Fitting a nanobody to a bacterial YCII-related domain

A surface that mixes methionines and tyrosines with arginines and exposed backbone poses a chemical problem: a binder must cover the greasy parts while accommodating the polar ones. Our target, a bacterial YCII-related domain-containing protein, offers such a site across its helices and strands. All structures and binding effects here are predicted by computation, and none is measured.

Target sequence: MKYMLLMCRDEQAWDRLSVTERQQIYGESMKLAQELTSRGQYLSGSPLHPSSSATSVRVRDGKRLVTDGPFAETREQLGGDMLSDVRDLDEAIAIAARVPLARTSTVEVRPLREGPPT

Starting nanobody: QVQLQESGGGLVQPGGSLRLSCAASGFTLSDYTMNWVRQAPGEGREWVSSIDGDDGIPYYADSVKGRFTIARDNVKNTLYLLMDSLKSDDTAVYYCARTGSGFWFPFLAGASWGQGTQVTVSS

Computed backbone of the complex, before any changes:
Amino acid sequence: MKYMLLMCRDEQAWDRLSVTERQQIYGESMKLAQELTSRGQYLSGSPLHPSSSATSVRVRDGKRLVTDGPFAETREQLGGDMLSDVRDLDEAIAIAARVPLARTSTVEVRPLREGPPT
Amino acid sequence: QVQLQESGGGLVQPGGSLRLSCAASGFTLSDYTMNWVRQAPGEGREWVSSIDGDDGIPYYADSVKGRFTIARDNVKNTLYLLMDSLKSDDTAVYYCARTGSGFWFPFLAGASWGQGTQVTVSS
Repeated sequence: MKYMLLMCRDEQAWDRLSVTERQQIYGESMKLAQELTSRGQYLSGSPLHPSSSATSVRVRDGKRLVTDGPFAETREQLGGDMLSDVRDLDEAIAIAARVPLARTSTVEVRPLREGPPT
Repeated sequence: QVQLQESGGGLVQPGGSLRLSCAASGFTLSDYTMNWVRQAPGEGREWVSSIDGDDGIPYYADSVKGRFTIARDNVKNTLYLLMDSLKSDDTAVYYCARTGSGFWFPFLAGASWGQGTQVTVSS
């Protein structure tokens, strides 16, 4: 079963970490990613630029409305995703809990809807 | 076109030193996170070291800390891995890889890879 893990973080909090703290988090994340890859559970991942680089687009009454920034003001901002292939939701939650970000911010687990076969 | 070419591998005795090079073309090396990844025979790929594009902060796997040094030369657009105190467990094909940065699981998703260079540590 495929689940999307959505990595949501306080972008300012990262900048306040020491170099040593960043290096530890990076090493833990790389170790987890290597393990998941070896088990065939890490299908893809897409890191995002900060939310300040976002552009929001809406169409209302046939009119394109384009604004700078994310569509919602939030304490935690989407920073990336990981697509996983696991047995069930319980396994997806167990993986999400091992992501270092989950200790200080949020990993949202969302099941992926399968498209029609091509 | 993005290209990465590793060189500098070879046969070395335990305790020896090597310097690996990765010549990059088609992109500016300092705009990306650059990585060294190795693969021993019959094993999966193992992350070795990264250097962040923006601030140049190096990161190392526990197995190589204190022995290996990642460096870059932005004028030559070349990534280096300086390996000291080599052990038999360091025997592998070493790849350089370009990835996105950050702790959001940057490991190898969408990476550009070189062809690899063989390092053999034996007495």

Numbering runs sequentially along each chain, without an antibody scheme. The binder's framework Trp47 and CDR2 loop meet the target helix bearing Tyr26, while its CDR3 loop reaches between that helix and the strands. Each variant is built on and compared with the template, the best design so far. Substituted residues belong to the binder, and those they touch belong to the target.

We begin with Phe105 to Trp and Ala109 to Leu. Phe105 sits among target Met7, Ser29, Ala33, Met82 and Val99, while Ala109 grazes Tyr42 and Gly45. The predicted effect is about neutral, and the template stays. Leu109 rests on Tyr42, but Trp105 only brushes Met30 and Pro47, so a gain and a loss may cancel.

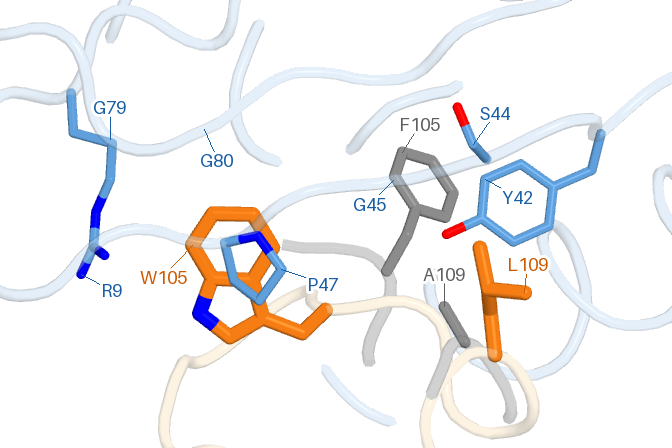
Phe105 to Trp and Ala109 to Leu near target Tyr42 and Pro47, with old side chains gray, new ones orange and target residues blue. Throughout, dashed lines are the polar contacts of just the one model drawn; a bond that most other predictions lack is treated as absent in the text.

Phe103 to Gly removes a CDR3 ring that contacts target Arg9, Trp14 and Tyr26. The modelled interaction gets stronger, and this becomes the template. Glycine itself touches little, but binder Pro106 gains Ser29 and a backbone hydrogen bond to Tyr42, and binder Phe107 reaches Gly45. Less bulk or more flexibility probably lets the loop resettle.

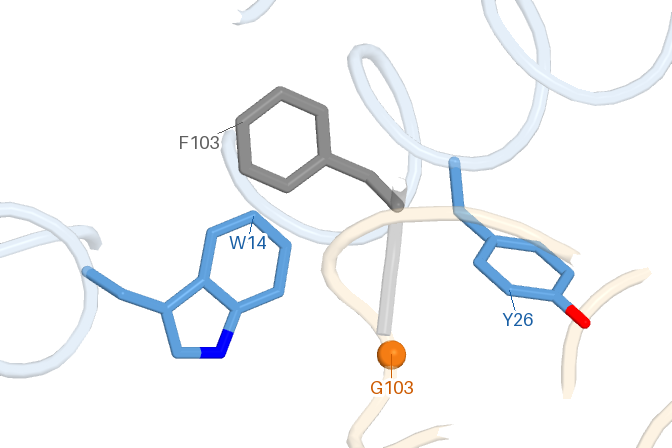
Phe103 to Gly beside target Trp14 and Tyr26, with the old binder laid onto the new pose.

Next, Tyr59 to Trp accompanies Gly103 to Val. Tyr59 of CDR2 lies against target Gln23 and Tyr26, and Gly103 skims Trp14 and Tyr26. The predicted effect is negative. No reliable pose emerges, so crowding by either larger side chain is only a guess.

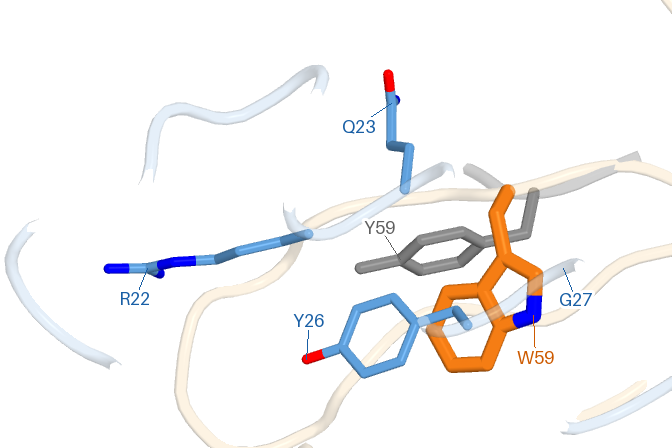
Tyr59 to Trp near target Gln23 and Tyr26.

Ser50 to Ile replaces a CDR2 residue that touches and hydrogen-bonds to target Tyr26. Here the modelled interaction gets weaker, and the binder cannot be placed with confidence. A branched hydrocarbon may fit poorly where a small hydroxyl sat.

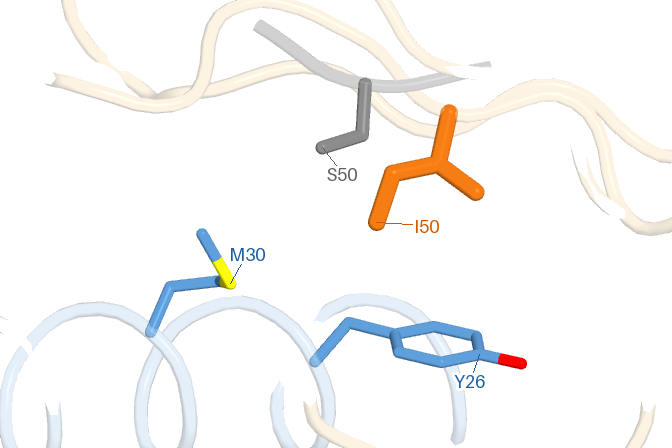
Ser50 to Ile beside target Tyr26 and Met30.

Ser50 to Met exchanges that same partner of Tyr26 for a long, flexible chain. The predicted effect is strongly negative, again without a dependable pose. Since methionine is unbranched, size or lost polarity seems a better explanation for both results than branching.

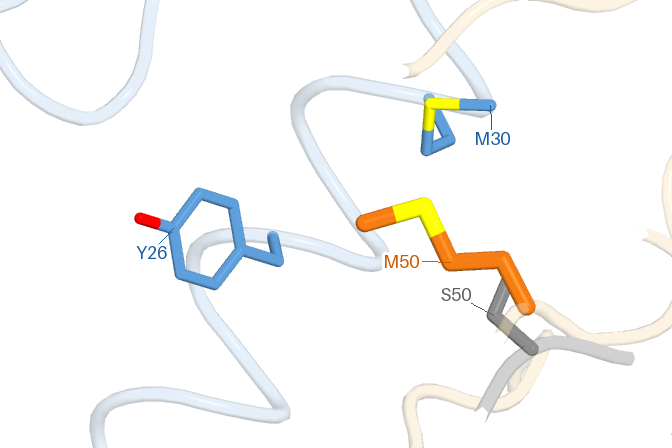
Ser50 to Met beside target Tyr26 and Met30.

In CDR3, Ser101 to Asp comes with Phe107 to Tyr. Ser101 grazes target Pro47, and Phe107 covers Gly45, Ser46, Pro47 and Gly80. The pair weakens the modelled interaction. Asp101 hydrogen-bonds to His49, but Tyr107 keeps only Gly45 and Pro47. Binder Ser50 loses its hydrogen bond and binder Asp55 its salt bridge to Arg22, losses that may outweigh the new bond.

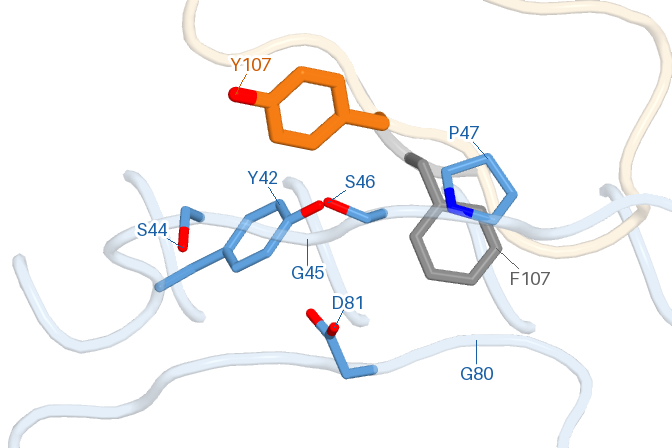
Phe107 to Tyr near target Gly45, Ser46, Pro47 and Gly80.

Now take Pro58 to Tyr with Gly100 to Pro. Pro58 makes a backbone hydrogen bond to target Gln23, and Gly100 lightly touches Pro47. The predicted effect is positive, and both enter the template. Tyr58 keeps the bond and Pro100 settles against Pro47, although the hydrogen bonds from binder Ser50 and Pro106 disappear. Proline may add nonpolar contact and stiffen CDR3, but neither substitution is tested alone.

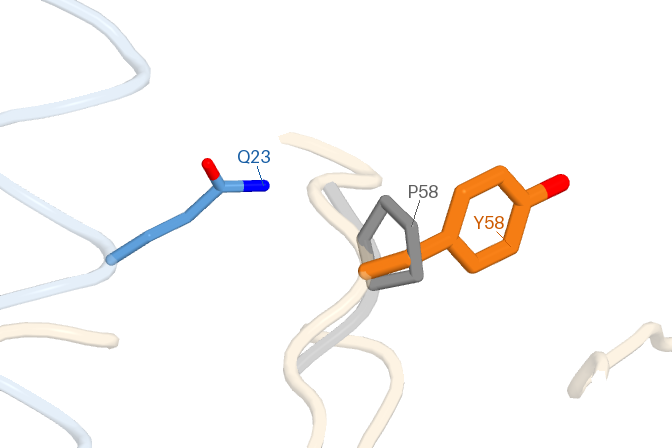
Pro58 to Tyr beside target Gln23.

Tyr58 to Pro is combined with Phe105 to Leu. Tyr58 bonds to target Gln23, while Phe105 contacts Met7, Ser29, Met82 and Val99. The modelled interaction gets weaker. The backbone bond survives, but Leu105 only just reaches Met7, and binder Ile57 loses Gln23. An underfilled hydrophobic site could be responsible, as could the change in CDR2.

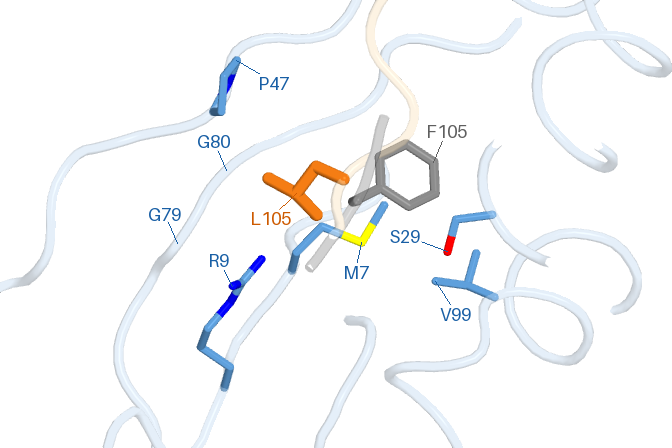
Phe105 to Leu near target Met7, Ser29 and Val99.

Another variant pairs Phe105 to Leu with Ala109 to Pro. Phe105 has the same partners, and Ala109 rests on target Tyr42 and Ser44. The predicted effect is positive, giving a new template. Leu105 now nestles among Ser29, Leu32, Ala33, Tyr42 and Met82, with a backbone hydrogen bond to Tyr42. Pro109 meets Thr37, and binder Trp104 gains a backbone bond to Ser29. Leucine's fit apparently depends on the surrounding loop, which proline may reshape.

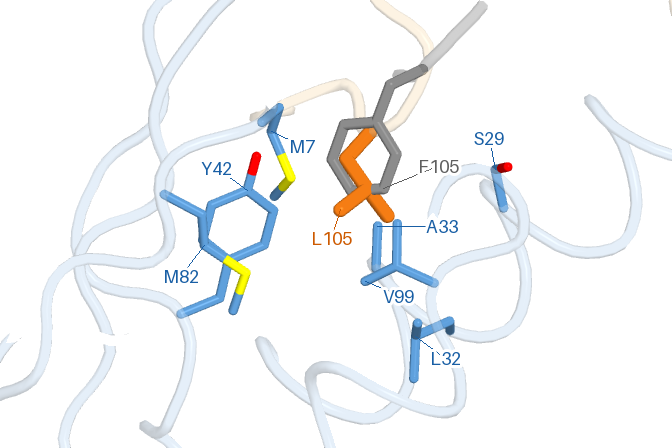
Phe105 to Leu among target Leu32, Ala33, Tyr42 and Met82.

Tyr59 to Glu and Leu105 to Ser alter the ring against target Gln23 and Tyr26 and the side chain beside Leu32 and Met82. The modelled interaction gets much weaker. There is no trustworthy pose, but stripping nonpolar surface from both loops is a plausible cause.

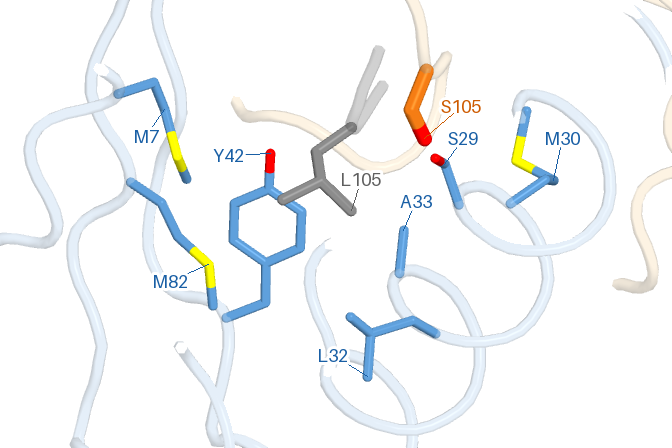
Leu105 to Ser near target Leu32 and Met82, with the variant laid onto the earlier design's pose.

Consider Leu105 to Phe with Pro109 to Asn. Leu105 lies by target Leu32, Ala33 and Tyr42, and Pro109 by Thr37. A large negative effect is predicted. Phe105 returns to its Met7 and Val99 site, and Asn109 hydrogen-bonds to the Gly45 backbone, but the backbone bonds from binder residues 47, 104 and 105 vanish. This suggests that Leu105 and Pro109 support one loop arrangement together.

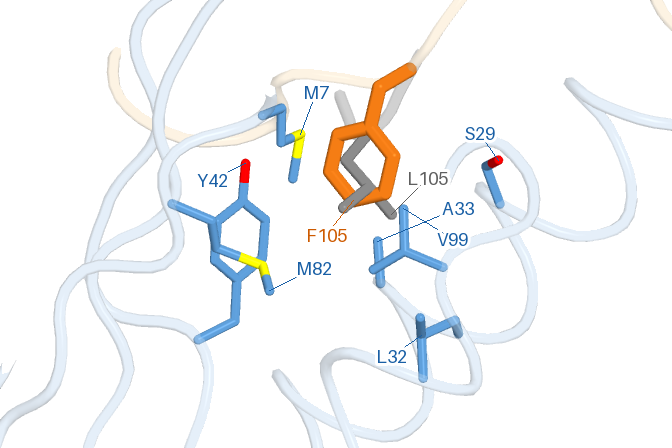
Leu105 to Phe among target Met7, Tyr42, Met82 and Val99.

Asp55 to Trp and Phe107 to Leu replace the salt-bridge partner of target Arg22 and a ring now lying along Tyr42, Leu43 and Ser44. The modelled interaction becomes far weaker. Both new residues make only glancing contact, and binder Leu105 loses Leu32 and Ala33. Lost charge pairing and poorer strand coverage may both contribute.

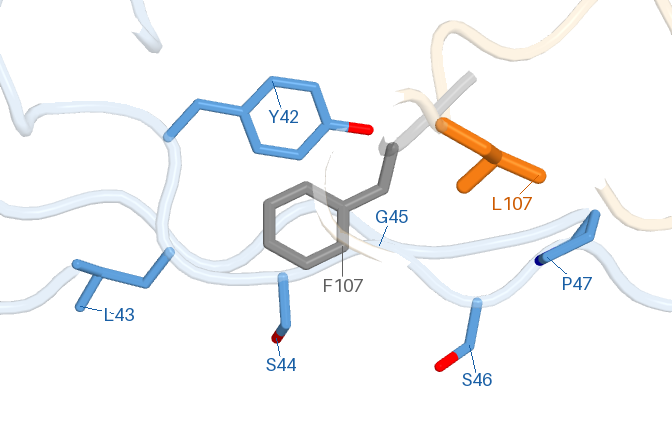
Phe107 to Leu along target Tyr42, Leu43 and Ser44.

Asp55 to Trp also appears with Gly102 to Met. Asp55 pairs with target Arg22, whereas Gly102 has no steady partner. The predicted effect is strongly negative. Trp55 leans on Trp14 and Arg22, and Met102 brushes Arg9, Trp14, Pro47 and Leu48. Both Trp55 variants lack the salt bridge, which implicates it without isolating it.

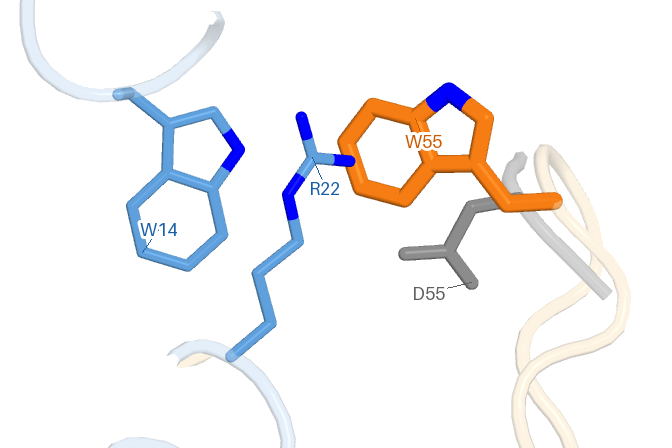
Asp55 to Trp beside target Trp14 and Arg22.

Pro100 to Phe and Phe107 to Ser change the residues covering target Pro47 and Tyr42 through Ser44, respectively. The modelled interaction weakens. Phe100 still contacts Pro47, but Ser107 scarcely reaches Tyr42 and Gly45, and binder Pro109 leaves Thr37. Serine is probably too small here, though losing proline's rigidity could also matter.

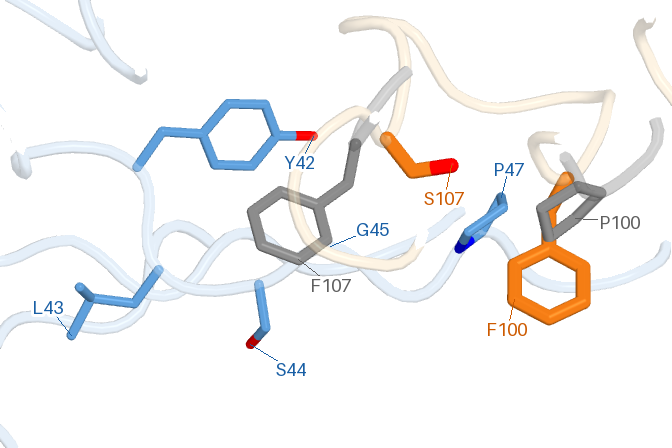
Pro100 to Phe and Phe107 to Ser near target Tyr42, Ser44 and Pro47.

Leu105 to Ile moves a methyl branch within the site formed by target Ser29, Leu32, Ala33, Tyr42 and Met82. The predicted effect is negative. Isoleucine retains only Ala33 and Tyr42, binder Trp104 loses its bond to Ser29, and binder Phe107 loses Leu43 and Ser44. Because the two residues are isomers, shape is the likely cause.

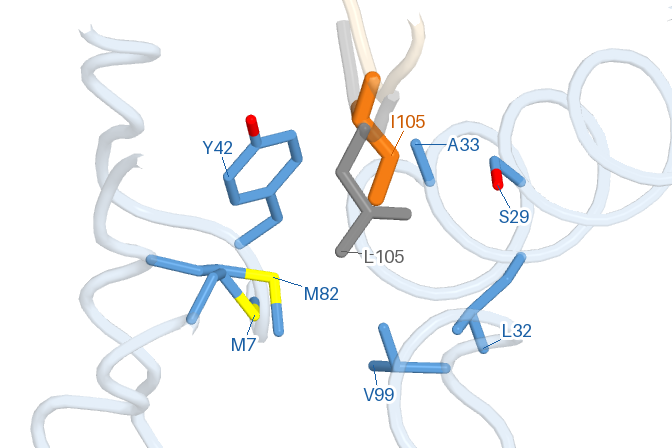
Leu105 to Ile among target Ser29, Ala33 and Tyr42.

Trp104 to Phe is paired with Leu105 to Phe. Trp104 touches target Met7, Gly79 and Leu101 and bonds to Ser29, while Leu105 occupies the site just described. The modelled interaction gets weaker. Phe104 trades Leu101 for Arg9 and Trp14, and Phe105 trades Leu32 for Met7 and Val99. Both positions lose their backbone hydrogen bonds, which the new contacts may not repay.

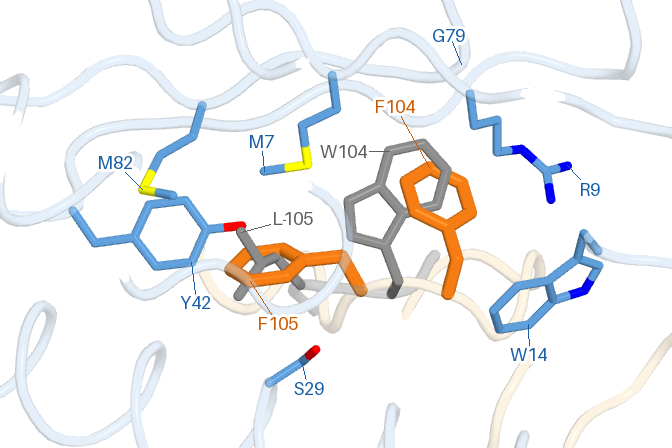
Trp104 to Phe and Leu105 to Phe near target Met7, Trp14, Ser29 and Tyr42.

The best design carries Pro58 to Tyr, Gly100 to Pro, Phe103 to Gly, Phe105 to Leu and Ala109 to Pro. Its modelled interaction is far stronger than that of the starting nanobody.

Final nanobody: QVQLQESGGGLVQPGGSLRLSCAASGFTLSDYTMNWVRQAPGEGREWVSSIDGDDGIYYYADSVKGRFTIARDNVKNTLYLLMDSLKSDDTAVYYCARTPSGGWLPFLPGASWGQGTQVTVSS

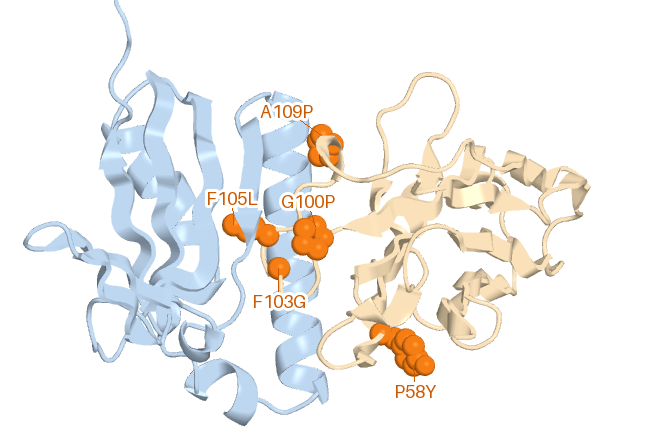
The final complex, with the target pale blue, the binder pale orange and side chains that differ from the start as orange spheres.

For this target, the predictions favor a hydrophobic CDR3 of a particular shape: binder Trp104 against target Met7 and Leu101, Leu105 between Leu32 and Tyr42, and an aromatic Phe107 along the strand at Leu43 and Ser44. Backbone hydrogen bonds to target Ser29 and Tyr42 accompany this fit, and binder Gly103, Pro100 and Pro109 appear to support it.

Along the target helix, where binder Trp47 and Pro106 cover Tyr26 and Met30, the predictions favor a small Ser50 and an aromatic Tyr59 beside Tyr26, and an acidic Asp55 facing Arg22. They disfavor larger hydrophobic residues at binder position 50, phenylalanine at 103 and isoleucine at 105. Paired substitutions also argue, less directly, against removing the charge at 55 or putting small polar side chains at 105 and 107.